# A nanobody against a DUF952 protein, mutation by mutation

Our starting design is a nanobody that rests all three of its binding loops, the CDRs, on its target, a DUF952 domain-containing protein from Chlorarachniophyceae.

Here is the target: MAQKQEIIYHMLEKKEWAACEGKEYYPKTYKQDGFTHATGEAKFLIKIANMFYKESKEEWVCIAIDTNKLKAEVKWEAPAPVGNKKGDESEPKVLFPHIYGPILHAEVVKVYPIVRCDKGEFLSIEGL

And here is the nanobody: EVQLVESGGGLVQAGGSLRLSCVASGIGANLALMAWYRQPPGNERDWVATIYYTMIKYADSVKGRFTVSRDNAKNTLYLQMNSLEPEDTATYYCWDPLREIWGQGTLVTVSS

Predicted complex (target, then binder):
Amino acid sequence: MAQKQEIIYHMLEKKEWAACEGKEYYPKTYKQDGFTHATGEAKFLIKIANMFYKESKEEWVCIAIDTNKLKAEVKWEAPAPVGNKKGDESEPKVLFPHIYGPILHAEVVKVYPIVRCDKGEFLSIEGL
Amino acid sequence: EVQLVESGGGLVQAGGSLRLSCVASGIGANLALMAWYRQPPGNERDWVATIYYTMIKYADSVKGRFTVSRDNAKNTLYLQMNSLEPEDTATYYCWDPLREIWGQGTLVTVSS
Repeated sequence: MAQKQEIIYHMLEKKEWAACEGKEYYPKTYKQDGFTHATGEAKFLIKIANMFYKESKEEWVCIAIDTNKLKAEVKWEAPAPVGNKKGDESEPKVLFPHIYGPILHAEVVKVYPIVRCDKGEFLSIEGL
Repeated sequence: EVQLVESGGGLVQAGGSLRLSCVASGIGANLALMAWYRQPPGNERDWVATIYYTMIKYADSVKGRFTVSRDNAKNTLYLQMNSLEPEDTATYYCWDPLREIWGQGTLVTVSS
């Protein structure tokens, strides 16, 4: 069972994070999803990266977000359905943190490099 | 513990359609990151599709013919298979990558 957490994790390209210093950050998926995906369990990020981002040639980072500093609302919800527009967000059994709004640099307490091999496989989050 | 149960397999003529279901149950069940695999007779399991929230990736061999969807209220993952070919004959499995749990599989046979 996922627990509500003070620190939640999100991954993005290193240059993407650097480019939004002093600005609001929204991931590219925000418009489509309506929120930013995060996780209380940082190892989820490595599995997702290997399933979706192995072709990327970029450096990636994991940002640790302090939910007590985050001005955007965090809702702990079930994933939204695809192909069916219905979900029961009022009483989900297993919850993940969704961030409704931007993330600011000041709200991130730590940035961790993500280690990749030469073949593009994501291996670990350095320091976690 | 989480359990995955596939259903909806059967015999279908080439060009036909089937819809597979994968129902997740148990404490901690979550469909945020799920995948479909298939195992043709006498072969290893092949990746079919992965879904993470609204991001979906398909194997080239099924792209345009298969569609993944998810109903969180029913804890159910779907695989809509259209324009089926004999090469699609396989046991189809759903897979939870985070918990590393497989379903029991459902057999799809596509006759020519």

We number straight along each chain, without an antibody numbering scheme. Every structure and effect we discuss is a computational prediction about the interface, not a measurement.

In the binder's CDR1, N30, A32 and L33 lie against target residues including F96, P79 and M51. In CDR2, Y52 meets the target's I48 and F52, while Y53 and T54 reach the target's H98 and D33, respectively. CDR3 sits by the target helix carrying F44 and K47. This design is our current lead.

## Trial 1: Y52→D

With Y52→D, the binder's predicted hold on the target loosens sharply. The CDR2 tyrosine lies against the target's I48 and F52, whereas the aspartate variant cannot be placed reliably. A short, charged side chain is probably a poor partner for that greasy surface. We keep tyrosine.

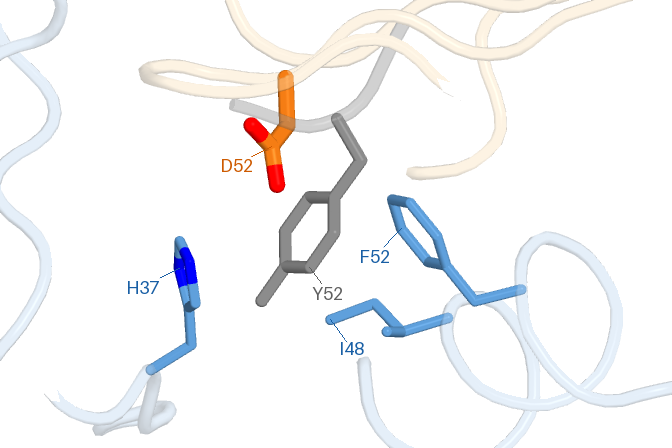
Y52→D, with the old side chain in gray, the new one in orange, and the target's H37, I48 and F52 in blue. Each close-up shows one of several predicted models, with close polar atoms joined by dashes; only those that persist from model to model count as bonds in the text.

## Trial 2: I51→P

After I51→P, the modelled interface is far less stable. This CDR2 isoleucine only grazes the target's F52, yet with proline no dependable binding arrangement emerges. Proline restricts the backbone and removes its amide hydrogen, so it may distort the loop. Isoleucine stays.

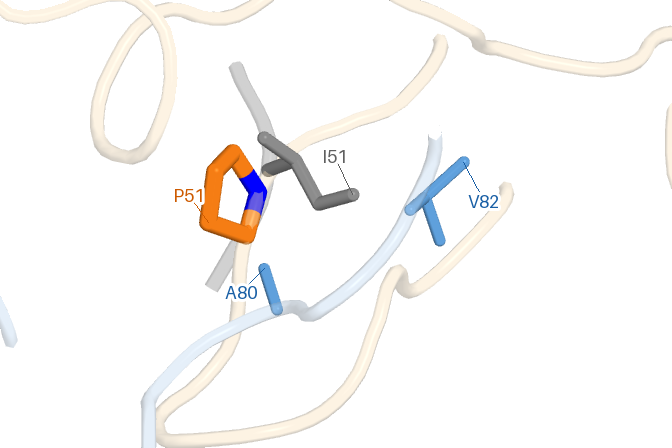
I51→P, shown with the target's A80 and V82.

## Trial 3: Y53→F

The Y53→F variant shows essentially unchanged predicted binding. The CDR2 tyrosine contacts the target's F35, H37, P79 and H98, and hydrogen-bonds to H98. Phenylalanine, lacking the hydroxyl, gives up that bond and F35 but reaches the target's F96, perhaps an even trade in this setting. The current lead stands.

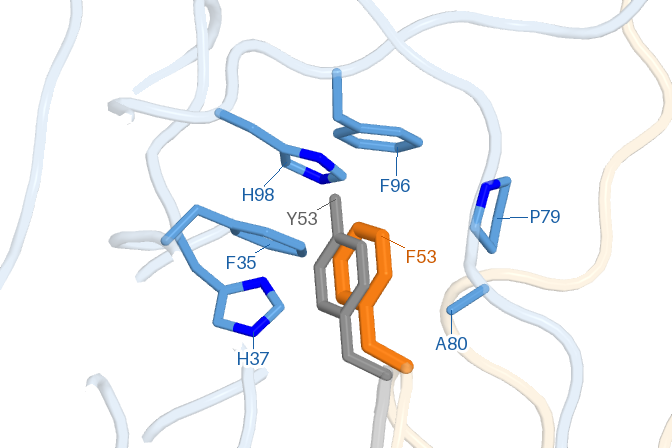
Y53→F among the target's F35, H37, P79, F96 and H98.

## Trial 4: E100→K

With E100→K, we expect the binder's grip to loosen. The glutamate in CDR3 forms a salt bridge with the target's K47, and lysine would put like charges together. Repulsion is a reasonable guess, though the variant yields no trustworthy placement to inspect. We retain glutamate.

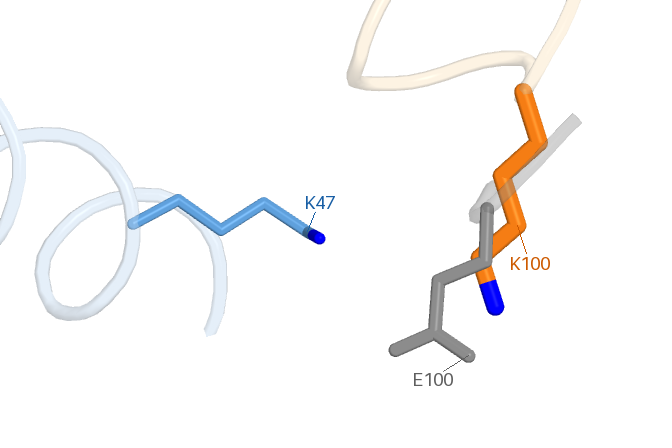
E100→K and the target's K47.

## Trial 5: T54→S

The interface after T54→S is predicted to be much more stable. Threonine in CDR2 leans on the target's Q32 and D33 and hydrogen-bonds to D33. Serine still bonds to D33 and adds a backbone hydrogen bond to it.

The binder also shifts, bringing its N30, Y52 and N72 against the target's P79, H37 and A80, respectively. Dropping threonine's methyl group may let the loop settle more closely. We carry S54 forward in the current lead.

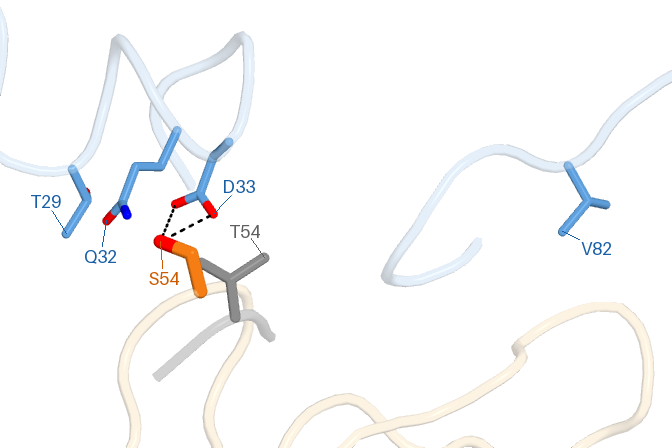
T54→S beside the target's T29, Q32, D33 and V82.

## Trial 6: L98→F

The L98→F variant shows improved binding in the prediction. Leucine in CDR3 touches the target's F44 and K47. Phenylalanine keeps these and extends to the target's I48 and F96, while binder L33 gains contact with K47. The larger ring seems to fill this mostly hydrophobic patch better. F98 joins S54 in the current lead.

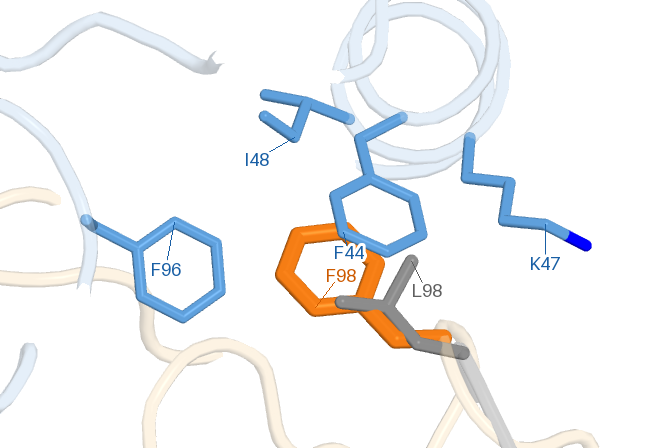
L98→F with the target's F44, K47, I48 and F96.

## Trial 7: A32→V

With A32→V, the computed hold is about the same. Either side chain at this CDR1 position rests on the target's P79 and F96, and with valine, binder N72 loses the target's A80. The extra bulk finds no new partner, and we stay with alanine.

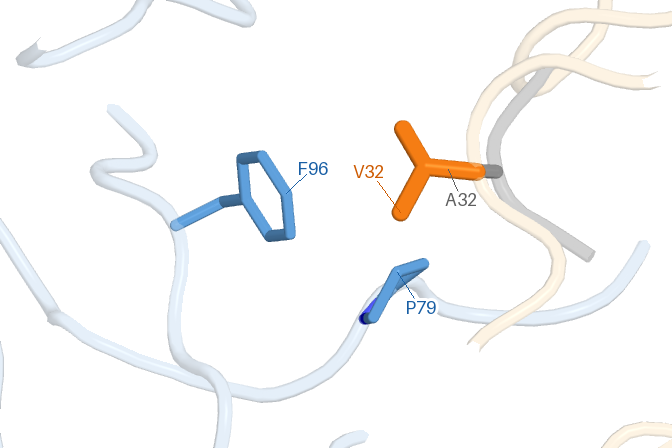
A32→V next to the target's P79 and F96.

## Trial 8: Y53→N

After Y53→N, the predicted interface is much less stable. Asparagine preserves the hydrogen bond to the target's H98 but loses the ring's contacts with F35, H37 and P79. The binder moves: its S54 and M55 reach H37, but L33 leaves the target's K47 and I48, and S54 loses its backbone bond to target D33. Bonding to H98 is apparently not enough, so tyrosine remains.

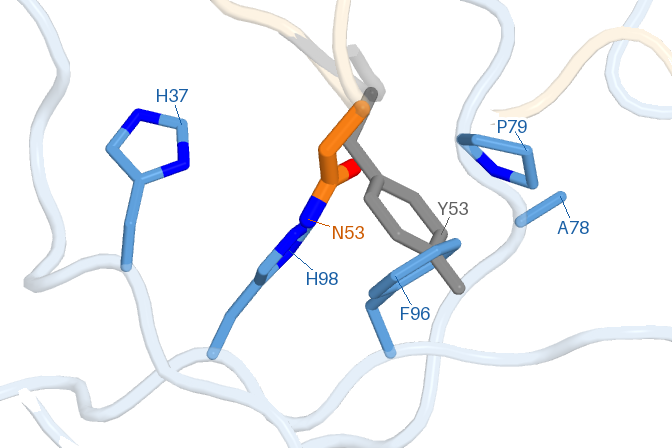
Y53→N near the target's H37, P79, F96 and H98, with the old binder overlaid on the new pose.

## Trial 9: Y53→P

The Y53→P variant shows greatly reduced predicted binding. Proline touches the target's P79 and F96, abandoning F35, H37 and H98. As the binder shifts, its M55 gains H37, but its A32, L33 and Y52 part from the target's P79, I48 and H37, respectively. Short reach and a constrained backbone could both contribute. We set it aside.

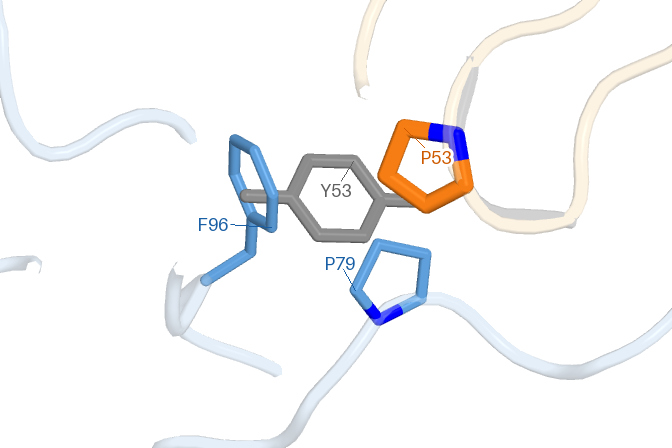
Y53→P by the target's P79 and F96, with the old binder overlaid on the new pose.

## Trial 10: F98→V

With F98→V, the modelled hold weakens greatly. Where phenylalanine spans the target's F44, K47, I48 and F96, valine reaches only F44. Binder L33 and Y52 pick up F44 too, although L33 loses K47. Across valine, leucine and phenylalanine, greater hydrophobic reach appears to help here. We keep F98.

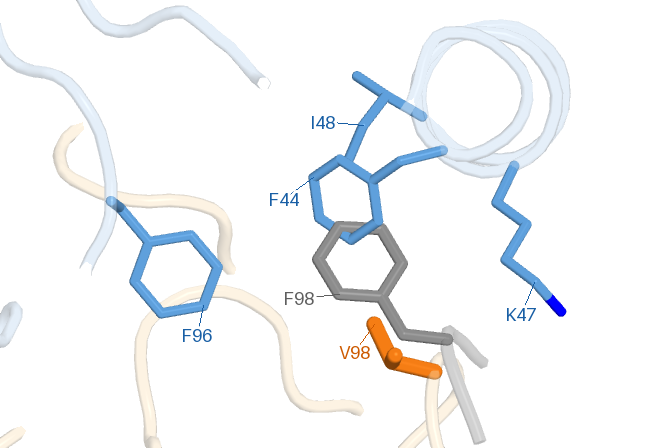
F98→V with the target's F44, K47, I48 and F96.

## Trial 11: Y52→F

The interface after Y52→F is expected to be less stable. Both rings contact the target's H37, I48 and F52, so the local contacts don't explain it. The losses are in CDR1, where A32 leaves the target's F96, and L33 leaves K47 and I48. The hydroxyl may help seat the loops indirectly. Y52 stays.

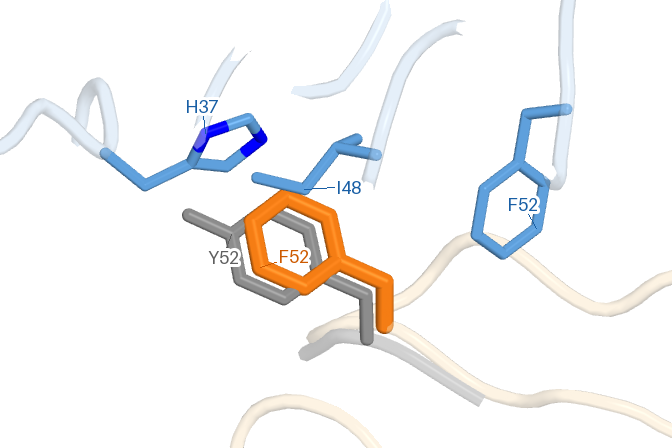
Y52→F against the target's H37, I48 and F52.

## Trial 12: I51→M

The I51→M variant shows reduced computed binding. Like isoleucine, methionine merely brushes the target's F52, but binder L33 loses the target's K47 and I48. Taken with the proline result, this suggests that isoleucine supports the shape of the binding surface. We leave it in place.

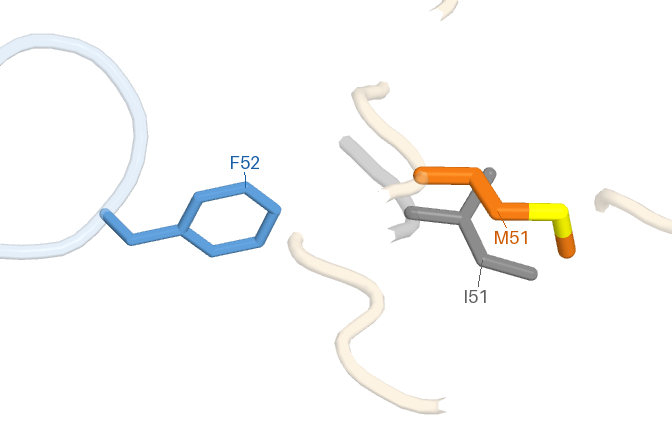
I51→M and the target's F52.

## Trial 13: Y53→E

With Y53→E, the predicted hold loosens. Glutamate loses the target's F35 but still contacts H37 and P79, bonds to H98, and adds a hydrogen bond to the backbone of A80. The binder shifts, its N30 gaining the target's V94 and F96, and its I51 gaining V82.

Meanwhile, binder S54 and P97 lose their backbone bonds to the target's D33 and K47, and binder N72 leaves A80. Glutamate's length may explain why it costs less than asparagine or proline, but the current lead keeps tyrosine.

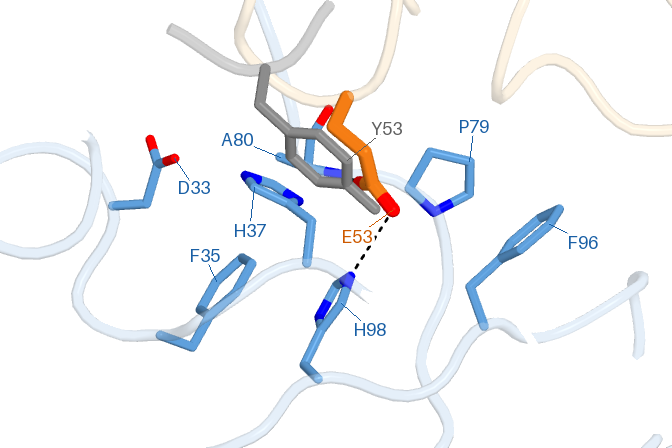
Y53→E among the target's F35, H37, P79, A80 and H98.

## Trial 14: P97→A

After P97→A, the modelled interface is more stable. Proline in CDR3 makes a backbone hydrogen bond to the target's K47 and lies against its M51, while alanine hardly reaches either. Those losses can't explain the gain. Elsewhere, though, binder N30 now hydrogen-bonds to the backbone of the target's V94, so a freer CDR3 may let the other loops adjust. A97 joins S54 and F98 in the current lead.

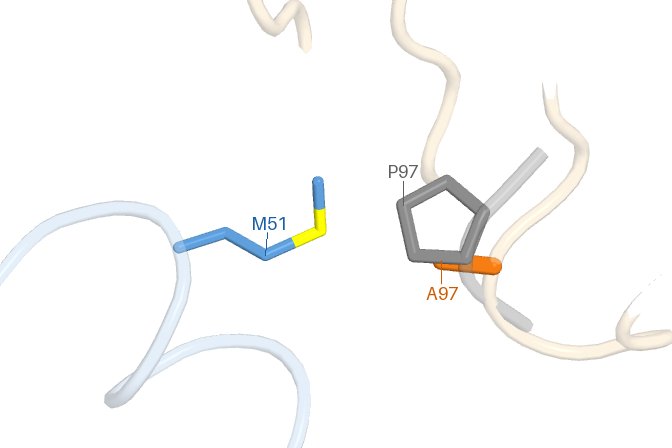
P97→A beside the target's M51.

## Trial 15: Y53→H

The Y53→H variant shows much weaker predicted binding. In the current lead, tyrosine touches the target's D33, F35, H37, P79, A80, P81 and H98, still bonding to H98. Histidine engages only H37, by packing and a hydrogen bond, and binder A32 loses P79. The smaller, more polar ring seems unable to span this site. We keep tyrosine.

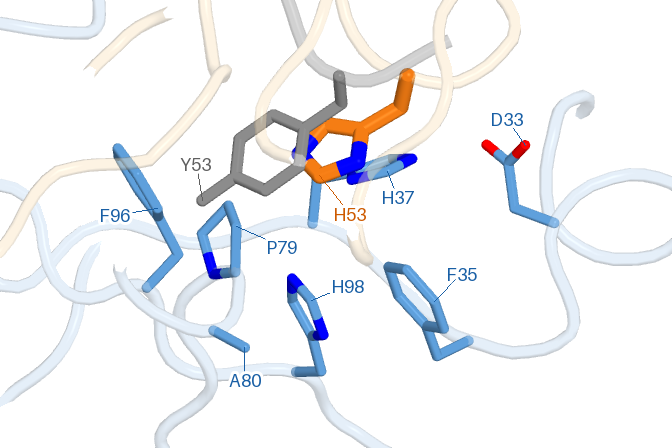
Y53→H amid the target's D33, F35, H37, P79 and H98.

## Trial 16: Y53→F

With Y53→F made in the current lead, the computed hold loosens sharply. Phenylalanine retains the target's H37, P79 and H98 but loses D33, F35, A80, P81 and the H98 hydrogen bond. Binder Y52 also leaves H37, S54 loses its backbone bond to D33, and M55 parts from the target's own Y53.

Remember that this mutation is roughly neutral in the starting design. The hydroxyl may matter more now that the tyrosine is more closely surrounded. The current lead stands.

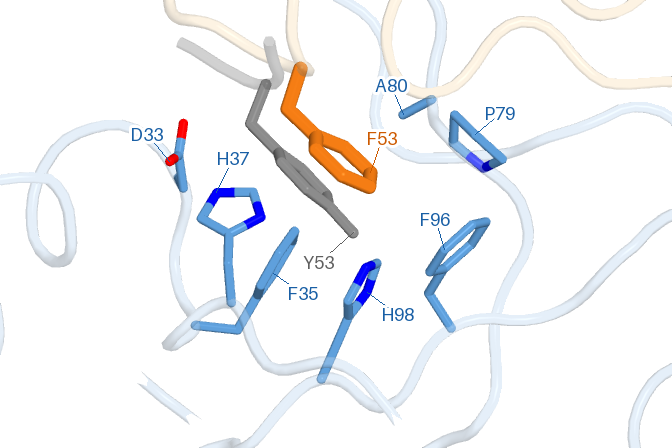
Y53→F amid the target's D33, F35, H37, P79, A80 and H98.

## What this target wants from a binder

The best design overall is T54→S/P97→A/L98→F, predicted to bind far better than the start, with a confidently modelled interface.

Its sequence is: EVQLVESGGGLVQAGGSLRLSCVASGIGANLALMAWYRQPPGNERDWVATIYYSMIKYADSVKGRFTVSRDNAKNTLYLQMNSLEPEDTATYYCWDAFREIWGQGTLVTVSS

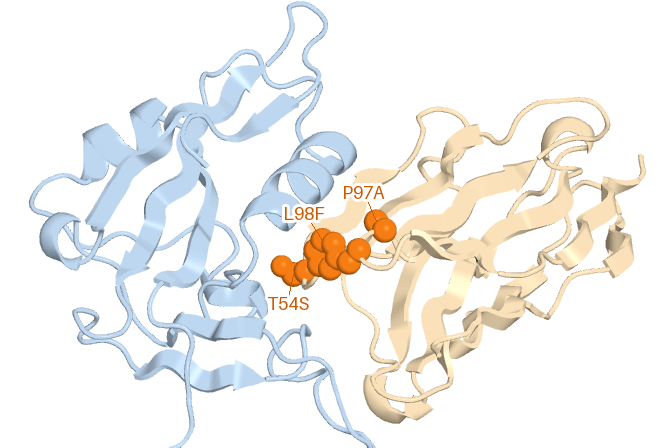
The whole final complex, with the target in pale blue, the binder in pale orange, and the side chains of T54→S/P97→A/L98→F as orange spheres.

The predictions favor an interface carried by aromatic side chains. Binder position 53 wants tyrosine, with a ring to lie among the target's F35, H37 and P79 and a hydroxyl to reach H98. Position 52 also prefers tyrosine, against the target's I48 and F52. At 98, phenylalanine best covers the target's F44, K47, I48 and F96.

Around these, the predictions favor a small serine at 54 to bond with the target's D33, and glutamate at 100 opposite its K47. They prefer isoleucine at 51 and alanine at 97, probably for loop shape, while 32 accepts alanine or valine.

They disfavor aspartate at 52, lysine at 100, a smaller side chain at 98, and proline at 51, 53 or 97. They also caution against removing either tyrosine's hydroxyl, since a mutation tolerated in one design can become costly once other positions change.